# An antibody Fv against a Psychromonas Fis family regulator

## The starting interface

The starting design was an antibody Fv modelled against a Fis family transcriptional regulator from Psychromonas, where it lay across a helix and the neighbouring strand. All structures and binding effects described here were computed, and none was measured experimentally.

Target sequence: MRKNDKKLDNALRQTLTEVCEFALDHCEGYQWISHTVNYNNFPQSLRITCMFKDQQSADNEAQQGQLLQMIVNRLNSLSIQLKKPKQQICFESE

Starting design: VH: QVQLQESGPGLVKPSETLSLTCSVSGASASRMYVIWIRQPAGKGLEWIGRFDKDGTTAYNPSLRSRVTMSVDTSKNQFSLKLTSVTAADTAVYYCARFIRYESDPPIILYWGQGTLVTVSS VL: DIQMTQSPATLSASVGDRVSITCRASQSISSYLAWYQQKPGKAPKLLIYKASYLQSGVPSRFSGSGSGSEFTLTISSLQPDDFAIYYCQQDYSLPWTFGQGTKVEIK

Here is the predicted structure of the unmutated complex.
Amino acid sequence: MRKNDKKLDNALRQTLTEVCEFALDHCEGYQWISHTVNYNNFPQSLRITCMFKDQQSADNEAQQGQLLQMIVNRLNSLSIQLKKPKQQICFESE
Amino acid sequence: QVQLQESGPGLVKPSETLSLTCSVSGASASRMYVIWIRQPAGKGLEWIGRFDKDGTTAYNPSLRSRVTMSVDTSKNQFSLKLTSVTAADTAVYYCARFIRYESDPPIILYWGQGTLVTVSS
Amino acid sequence: DIQMTQSPATLSASVGDRVSITCRASQSISSYLAWYQQKPGKAPKLLIYKASYLQSGVPSRFSGSGSGSEFTLTISSLQPDDFAIYYCQQDYSLPWTFGQGTKVEIK
């Protein structure tokens, strides 16, 4: 991983850790968050996964949209604008 | 603004049960991952156990026969009980909130201030 | 249980020095290692997680490196606020275990 990509990846993790705190307090069934990214195709390749205890909880949050909007707002503060946020931010179950 | 605050007896006699509480403010205890860690004077840190959001517990094998963790959601409190204590159980006891980024490694974000428990006759 | 061994036990240094603390695991833990700072009478504070990721609010003079069984915490230019005890911790497997600590003190 290149030096600049590592700095960006660290900033993403720091920002998404704050999202984890929000999700724990506001999102029923929330478990954890992760991301995958290819920095040669950024930000189009960025995928953020929000993991939930069961699929019903994941679907409920996907419908409500509060966590999706929170993530979009936090990424915008890093000057990261997702073109297809509903495709790039996924709500799944374990 | 989640805050964790330990409280306990201060002094416990040998062979008795140590009981601690961790009071949570700013969040519901039912939505938290909590761990208990202790630190004997002048020594390192020892993980006691973990309480997951679903009520699942994992205990340090060295303490498992003597330790119980629980939550009282109506009081917004976590509890730790350690039975049959000896002088070796004298330590500062911490509760802490952790989060998970990815399926593994947890991140311990907030520690309580700790409460000293002394085991002495 | 995975044993975590830190070196040195005590490190005497001056403000402005570059210092490094080593942590060795008794088996491979991949990159599942955290570093904490603890000052007298206070709870530990997370500095680094997953070997090299800086926790929010931690000064950039702190950095972590390593994988497998050997890890290093580096402070590039020691400041007065950095005199403390440092602990490594593995979170690869239960039970989570900590190193015995490294005291960084004024020379």
């Amino acid at each position: 991983m290149r030096k600049n990509d590592k700095k960006l990846d660290n900033a993403l993790r720091q920002t998404l850790t704050e999202v984890c705190e929000f999700a724990l307090d506001h999102c029923e069934g929330y478990q954890w968050i992760s991301h995958t990214v290819n920095y040669n195709n950024f930000p189009q390749s960025l995928r953020i996964t929000c993991m939930f205890k069961d699929q019903q909880s994941a679907d409920n949050e996907a419908q409500q949209g509060q966590l999706l909007q929170m993530i979009v707002n936090r990424l915008n503060s890093l000057s990261i604008q997702l073109k297809k946020p509903k495709q790039q931010i996924c709500f799944e179950s374990e | 603004q989640v805050q964790l605050q330990e409280s306990g007896p201060g002094l416990v006699k040998p062979s008795e049960t140590l009981s601690l509480t961790c009071s949570v403010s700013g969040a519901s205890a039912s939505r938290m991952y909590v761990i208990w860690i202790r630190q004997p004077a002048g020594k390192g840190l020892e993980w006691i156990g973990r309480f997951d959001k679903d009520g699942t517990t994992a205990y340090n094998p060295s303490l498992r026969s003597r330790v119980t963790m629980s939550v009282d959601t109506s009081k917004n409190q976590f509890s730790l009980k350690l039975t049959s204590v000896t002088a070796a159980d004298t330590a500062v006891y911490y509760c802490a909130r952790f989060i998970r980024y990815e399926s593994d490694p947890p991140i311990i974000l907030y520690w309580g201030q700790g409460t000293l428990v002394t085991v002495s006759s | 249980d995975i044993q975590m061994t830190q070196s040195p036990a005590t490190l005497s240094a001056s403000v402005g020095d570059r210092v490094s603390i080593t942590c060795r695991a008794s088996q491979s833990i991949s990159s599942y290692l955290a570093w904490y700072q603890q000052k007298p009478g206070k709870a530990p504070k997370l500095l680094i997680y997953k070997a090299s990721y800086l926790q929010s609010g931690v000064p950039s003079r702190f950095s972590g490196s390593g994988s497998g069984s050997e890890f290093t915490l580096t402070i590039s230019s020691l400041q007065p606020d950095d005199f403390a005890i440092y602990y490594c911790q593995q979170d690869y497997s239960l039970p989570w275990t900590f190193g015995q600590g490294t005291k960084v003190e004024i020379k």

Binder residues carry H: or L: for the heavy or light chain, and target residues have no prefix. Numbering runs sequentially along each chain rather than following an antibody scheme.

CDR-H3 spanned both elements, with H:Ile99 on the helix, H:Glu102 along the strand and H:Tyr101 touching both. H:Arg31 and H:Arg97 faced the acidic Asp25 and Glu28 near the end of the helix. CDR-L2 covered its earlier turns, from Lys6 to Gln14, placing L:Lys50 near the similarly charged Arg13. Each round modified the parent sequence, meaning the best design up to that point.

## The acidic patch and the helix face

Round 1 tested H:R31D. The CDR-H1 arginine had formed a salt bridge with Glu28, rested against Asp25 and hydrogen-bonded to its backbone. Computationally, the variant bound unfavorably compared with the parent sequence. No reliable pose emerged, but an aspartate would probably be repelled by both acids.

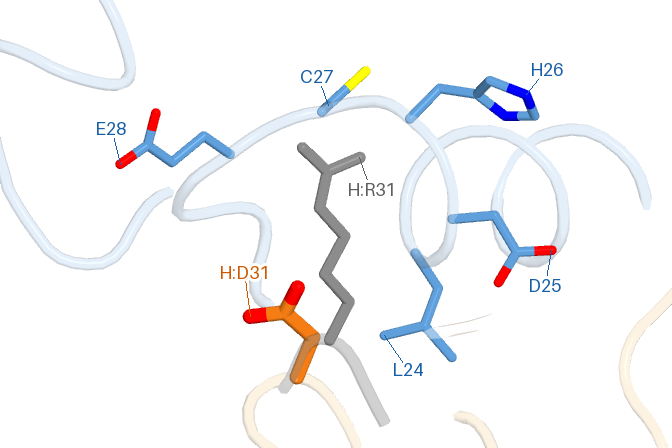
H:R31D is shown near Asp25 and Glu28, with the old side chain gray, the new one orange and target residues blue. Only one of the repeated predictions is pictured each time, with dashes for its possible hydrogen bonds; the text follows the consensus of the predictions, so the two can differ.

Round 2 combined H:I99A/H:S103T in CDR-H3, where the isoleucine had touched Thr17 and Cys20 and the serine Trp32. This variant was predicted to be a far weaker binder than its parent, and its placement was uncertain. Alanine may have left a gap against the helix, although the branched threonine could also have contributed.

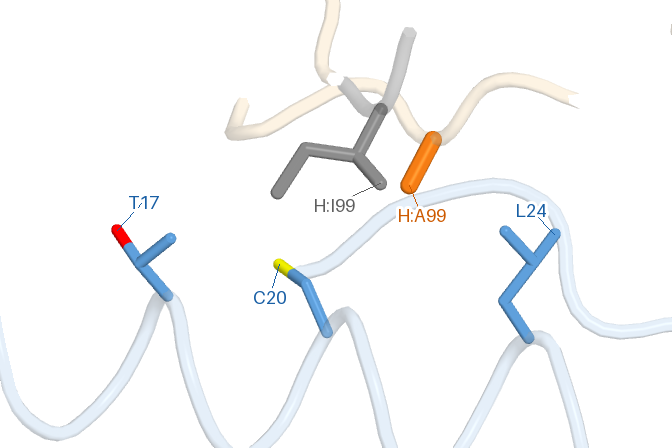
H:I99A is shown with Thr17, Cys20 and Leu24.

Round 3 introduced H:R97M at the base of CDR-H3, replacing the salt-bridge partner of Asp25. Afterwards, the modelled binder held the target far more loosely than the parent sequence did. Its contacts could not be assigned with confidence, but the inability of neutral methionine to pair with Asp25 was a likely cause.

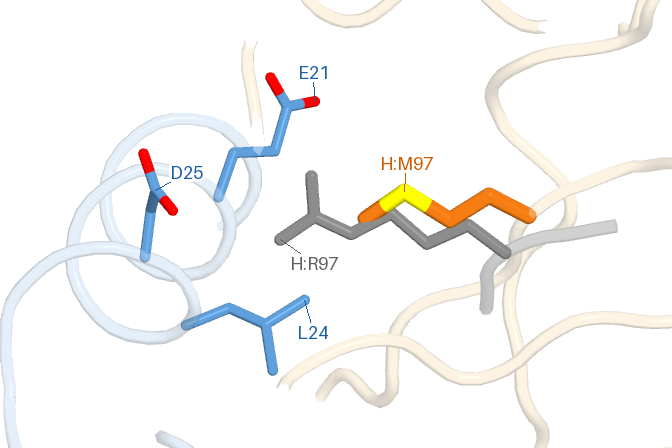
H:R97M is shown with Glu21, Leu24 and Asp25.

## Around Arg13 and Gln31

Round 4, still on the starting design, made H:P105E at a CDR-H3 proline with no persistent target contact. The resulting complex was predicted to bind far more tightly. H:Glu105 formed a salt bridge with Arg13, H:Glu102 gave up its own, and H:Arg100 gained a hydrogen bond to Gln31. Position 105 may have offered a better approach to Arg13, and removing proline may also have relaxed the loop. The substitution was carried forward.

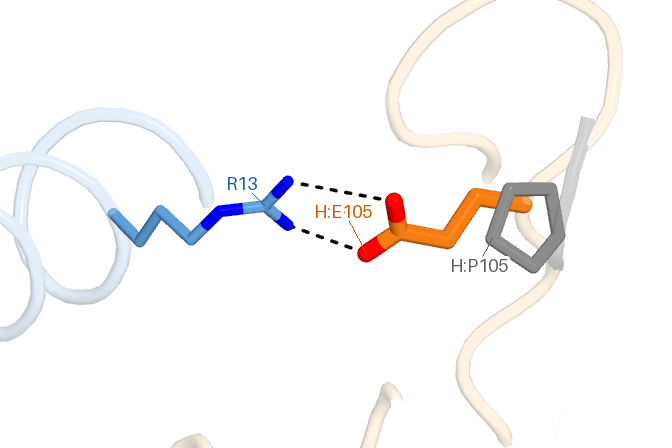
H:P105E is shown with Arg13.

Round 5 tested H:M32F at a CDR-H1 methionine that did not consistently reach the target. The computed affinity roughly equalled that of the parent sequence. Phenylalanine made no lasting contact either, suggesting that this side chain contributed little to the interface. Methionine was retained.

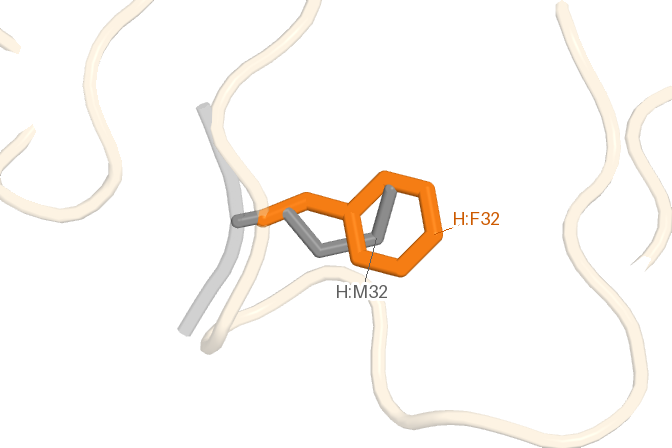
H:M32F is shown with no target residue near enough to draw.

Round 6 paired H:Y33W/H:R100K. The tyrosine had lain against Leu24 and the arginine against Trp32, and both had hydrogen-bonded to Gln31. The pair helped predicted binding and entered the parent sequence. H:Trp33 contacted Leu24 and Gln31, while H:Lys100 stayed on Trp32. The broader indole ring may have compensated for the lost hydrogen bonds, but neither substitution was tested alone.

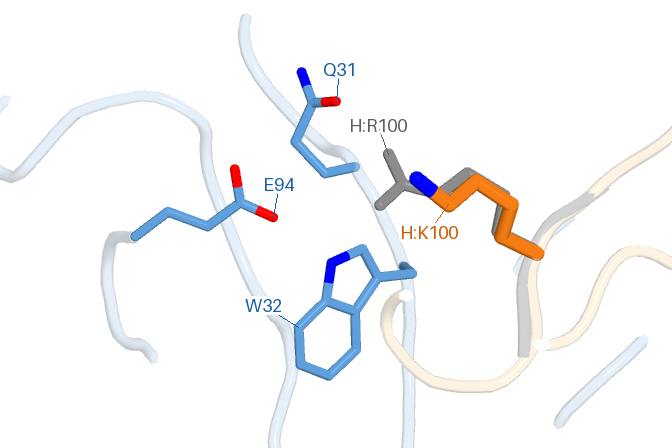
H:R100K is shown with Gln31, Trp32 and Glu94.

Round 7 made L:Y53F in CDR-L2, where tyrosine had touched Asp9, Asn10 and Arg13 and hydrogen-bonded to Asp9. In the calculations, this binder compared unfavorably with its parent. Phenylalanine remained against Asn10 and Arg13 but lost Asp9, and H:Lys53 gained contact with Leu24. The tyrosine hydroxyl therefore appeared to help secure the light chain to the helix.

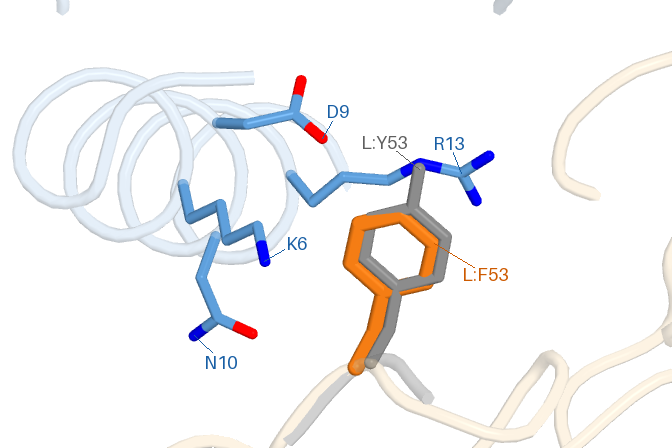
L:Y53F is shown with Lys6, Asp9, Asn10 and Arg13.

## The tip of CDR-H3

Round 8 introduced H:S103G at the serine resting on Trp32. The variant was predicted to be the weaker binder. Glycine only grazed Trp32, H:Lys100 lost that residue too, and H:Ile99 left Leu24. New contacts elsewhere, including a salt bridge from H:Arg97 to Glu21, apparently did not compensate. Serine may have helped hold the loop against the tryptophan.

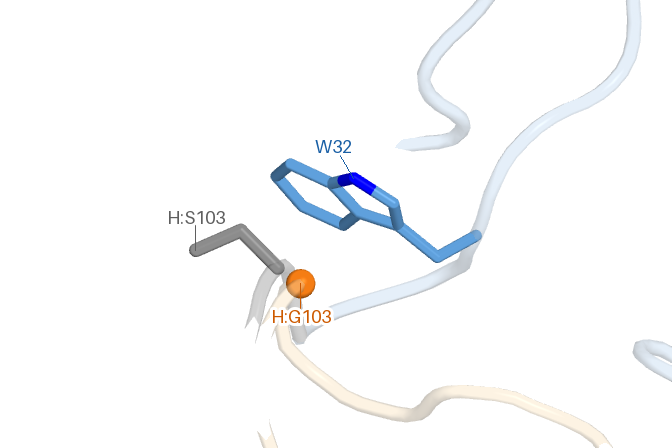
H:S103G is shown with Trp32.

Round 9 tested H:Y101A. The tyrosine had nestled among Arg13, Leu16, Ile33, Ser34 and His35, with a hydrogen bond to His35. After the substitution, the modelled binder held on far more loosely than its parent. Alanine merely brushed Thr17, Cys20, Trp32 and Ile33. H:Glu102 picked up His35, but H:Trp33, H:Ile99 and H:Lys100 each lost packing. The ring probably anchored the loop by filling the space between helix and strand.

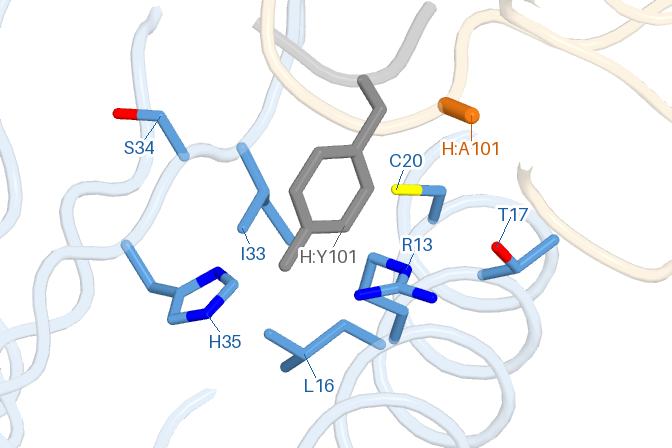
H:Y101A is shown with surrounding residues including Arg13, Leu16, Ile33 and His35.

## CDR-H1 at the end of the helix

Round 10 made H:R31Y at the arginine that touched Asp25 and paired with Glu28. The complex was computed to bind less tightly than that of the parent sequence. Tyrosine made only glancing contact with Leu24, Asp25 and Glu28, although H:Ala27 and H:Lys53 gained packing nearby. Together with round 1, this suggested that the site needed a positive charge, for which aromatic bulk was no substitute.

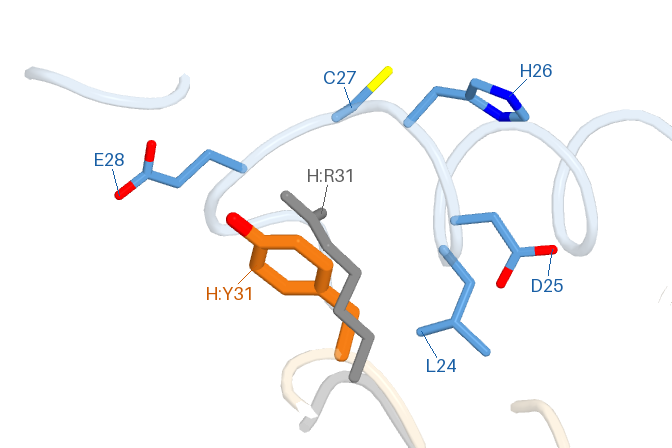
H:R31Y is shown with the stretch from Leu24 to Glu28.

Round 11 introduced H:W33N, replacing the ring that covered Leu24 and Gln31. The predicted affinity trailed that of the parent sequence. Asparagine had no stable target contact and was probably too short and polar to cover a surface that both tyrosine and tryptophan had reached.

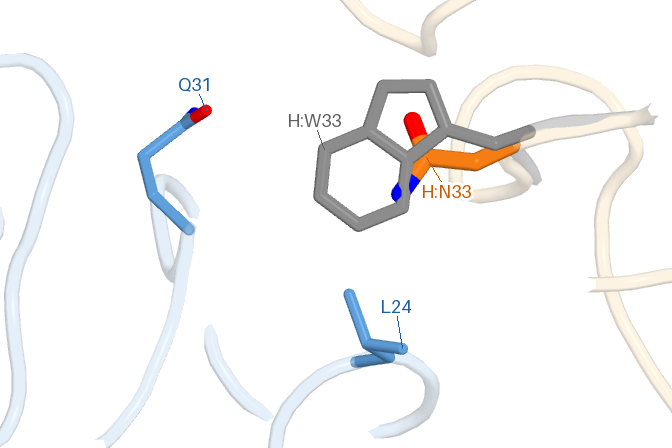
H:W33N is shown with Leu24 and Gln31.

## The strand at Ile33 and Ser34

Round 12 combined H:R97L/H:E102V. The arginine had paired with Asp25, while the glutamate had touched Ser34 and shared a backbone-to-backbone hydrogen bond with Ile33. The combination greatly hurt predicted binding and yielded no dependable pose. Loss of the Asp25 salt bridge was a plausible cause, given round 3, but the effect of valine could not be separated.

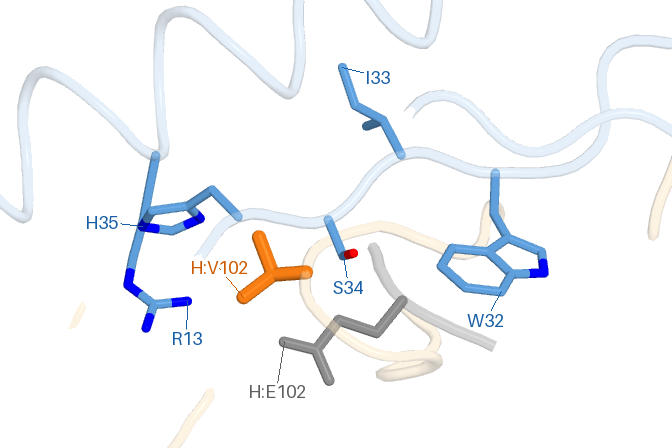
H:E102V is shown with Arg13 and the strand from Trp32 to His35.

Round 13 applied H:E102G alone to the same glutamate beside Ile33 and Ser34. Computationally, this binder compared favorably with the parent sequence and replaced it. Glycine kept the backbone hydrogen bond to Ile33 and gave up the Ser34 contact. With H:Glu105 already serving Arg13, the side chain may have been dispensable, and its removal may have eased the fit between the backbones. The contacts alone did not explain the gain.

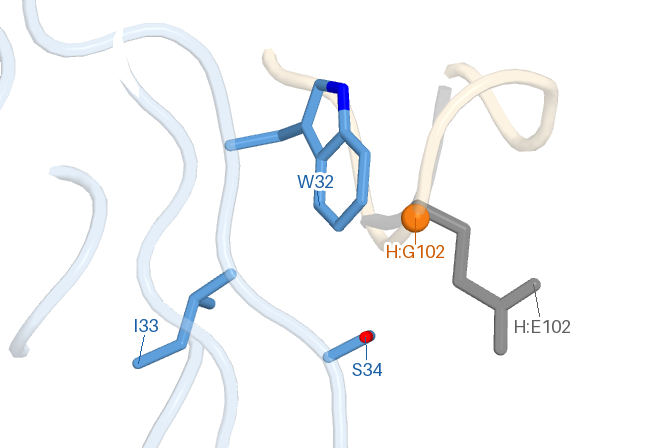
H:E102G is shown with Trp32, Ile33 and Ser34.

Round 14 tested H:G102R/H:E105D, altering the backbone partner of Ile33 and the salt-bridge partner of Arg13. The variant was predicted to be a much weaker binder than its parent. H:Asp105 still paired with Arg13, whereas H:Arg102 lay against Ser34 without the Ile33 bond. H:Ile99 lost Thr17, and L:Ser56 gained a hydrogen bond to Glu18. Arginine may have displaced the loop from the strand, though the shorter acid could have shared responsibility.

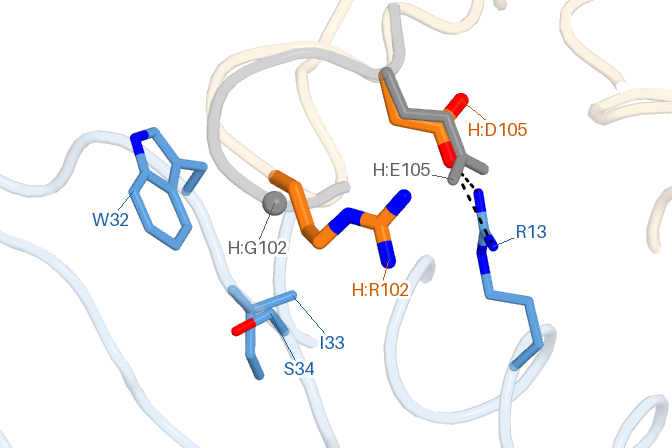
H:G102R/H:E105D is shown with Arg13, Trp32, Ile33 and Ser34.

Round 15 paired H:W33Y/H:G102L, at the tryptophan then touching Gln31 and the glycine bonded to Ile33. The binder was expected to hold the target far more loosely than its parent. H:Tyr33 contacted Leu24 and hydrogen-bonded to Gln31, while H:Leu102 touched Ser34 and lost the Ile33 bond. That loss echoed round 14 and suggested that backbone pairing mattered, although the return to tyrosine may also have cost something.

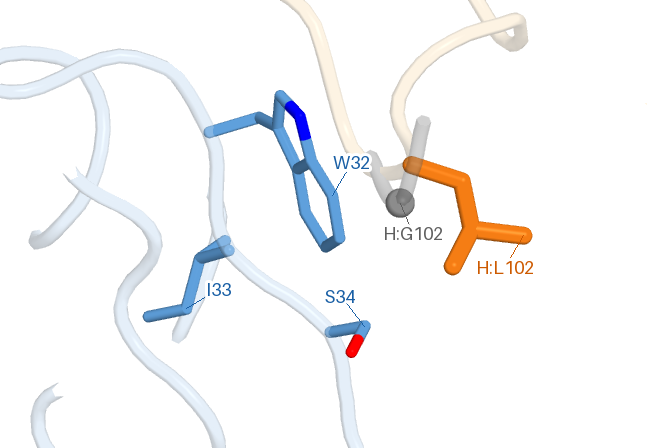
H:G102L is shown with Trp32, Ile33 and Ser34.

## Between helix and strand

Round 16 combined H:K53R/H:I99E. The CDR-H2 lysine had hydrogen-bonded to the Tyr30 backbone, and the isoleucine had covered Thr17, Cys20 and Leu24. Computed affinity fell below that of the parent sequence. H:Arg53 kept the hydrogen bond and added contact with Leu24. H:Glu99 lay against Cys20, Glu21 and Leu24, bringing its charge close to Glu21. Repulsion on an otherwise largely nonpolar patch was the likelier cause, though the substitutions were not separated.

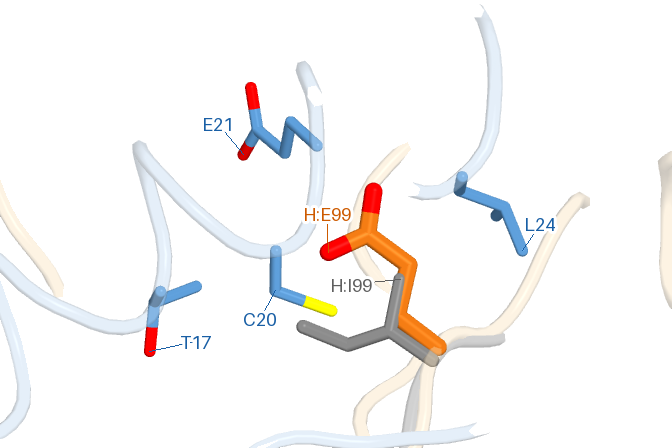
H:I99E is shown with Thr17, Cys20, Glu21 and Leu24.

Round 17 made H:Y101R at the tyrosine that bridged Arg13 and Leu16 to the strand from Ile33 to His35. The complex was predicted to bind far less tightly than that of the parent sequence. Arginine hydrogen-bonded to His35 and the Ile33 backbone, but lacked the ring's packing and put a positive charge beside Arg13. L:Tyr49 also lost Arg13, and L:Tyr53 lost packing against Asp9 and Asn10. As with alanine, the missing aromatic ring probably mattered, here compounded by repulsion.

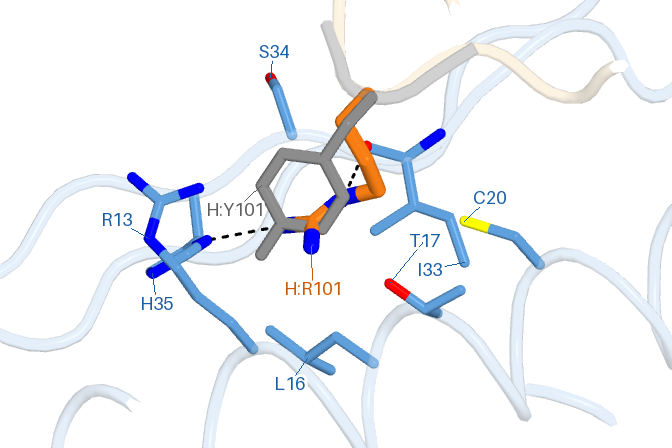
H:Y101R is shown with surrounding residues including Arg13, Leu16, Ile33 and His35.

## The interface as a whole

The best design came from round 13 and carried H:Y33W/H:R100K/H:E102G/H:P105E. It was predicted to bind far better than the starting design, and its interface was modelled with confidence.

Final design: VH: QVQLQESGPGLVKPSETLSLTCSVSGASASRMWVIWIRQPAGKGLEWIGRFDKDGTTAYNPSLRSRVTMSVDTSKNQFSLKLTSVTAADTAVYYCARFIKYGSDEPIILYWGQGTLVTVSS VL: DIQMTQSPATLSASVGDRVSITCRASQSISSYLAWYQQKPGKAPKLLIYKASYLQSGVPSRFSGSGSGSEFTLTISSLQPDDFAIYYCQQDYSLPWTFGQGTKVEIK

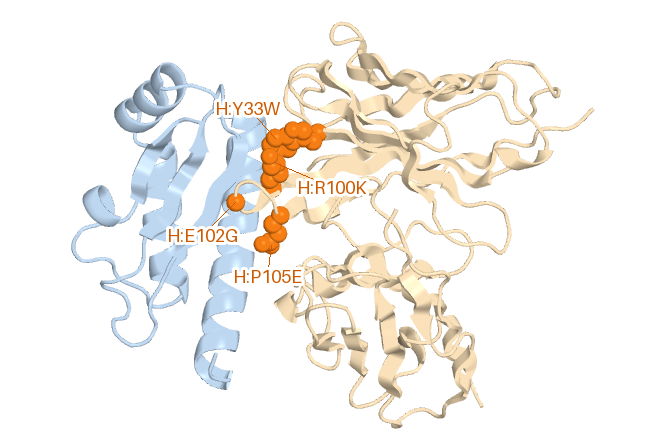
The final complex is shown with the target pale blue, the binder pale orange and side chains that differ from the start as orange spheres.

The predictions favored a binder anchored between helix and strand by tyrosine at H:101, with a hydrophobic side chain at H:99 against the helix. They also favored matching charges locally, with arginines at H:31 and H:97 for Glu28 and Asp25, and glutamate at H:105 for Arg13. Along the strand, the preferred arrangement was glycine at H:102 pairing with the Ile33 backbone and serine at H:103 against Trp32. A large aromatic residue at H:33 and the hydroxyl of L:Tyr53 supported the flanks.

The changes to avoid, according to the predictions, were removing either arginine, replacing the rings at H:33 or H:101 with nonaromatic residues, and placing like charges beside Arg13 or Glu21. Substitutions at H:102 that broke the backbone pairing were also disfavored, although that evidence, like the evidence for H:99, came only from combined substitutions.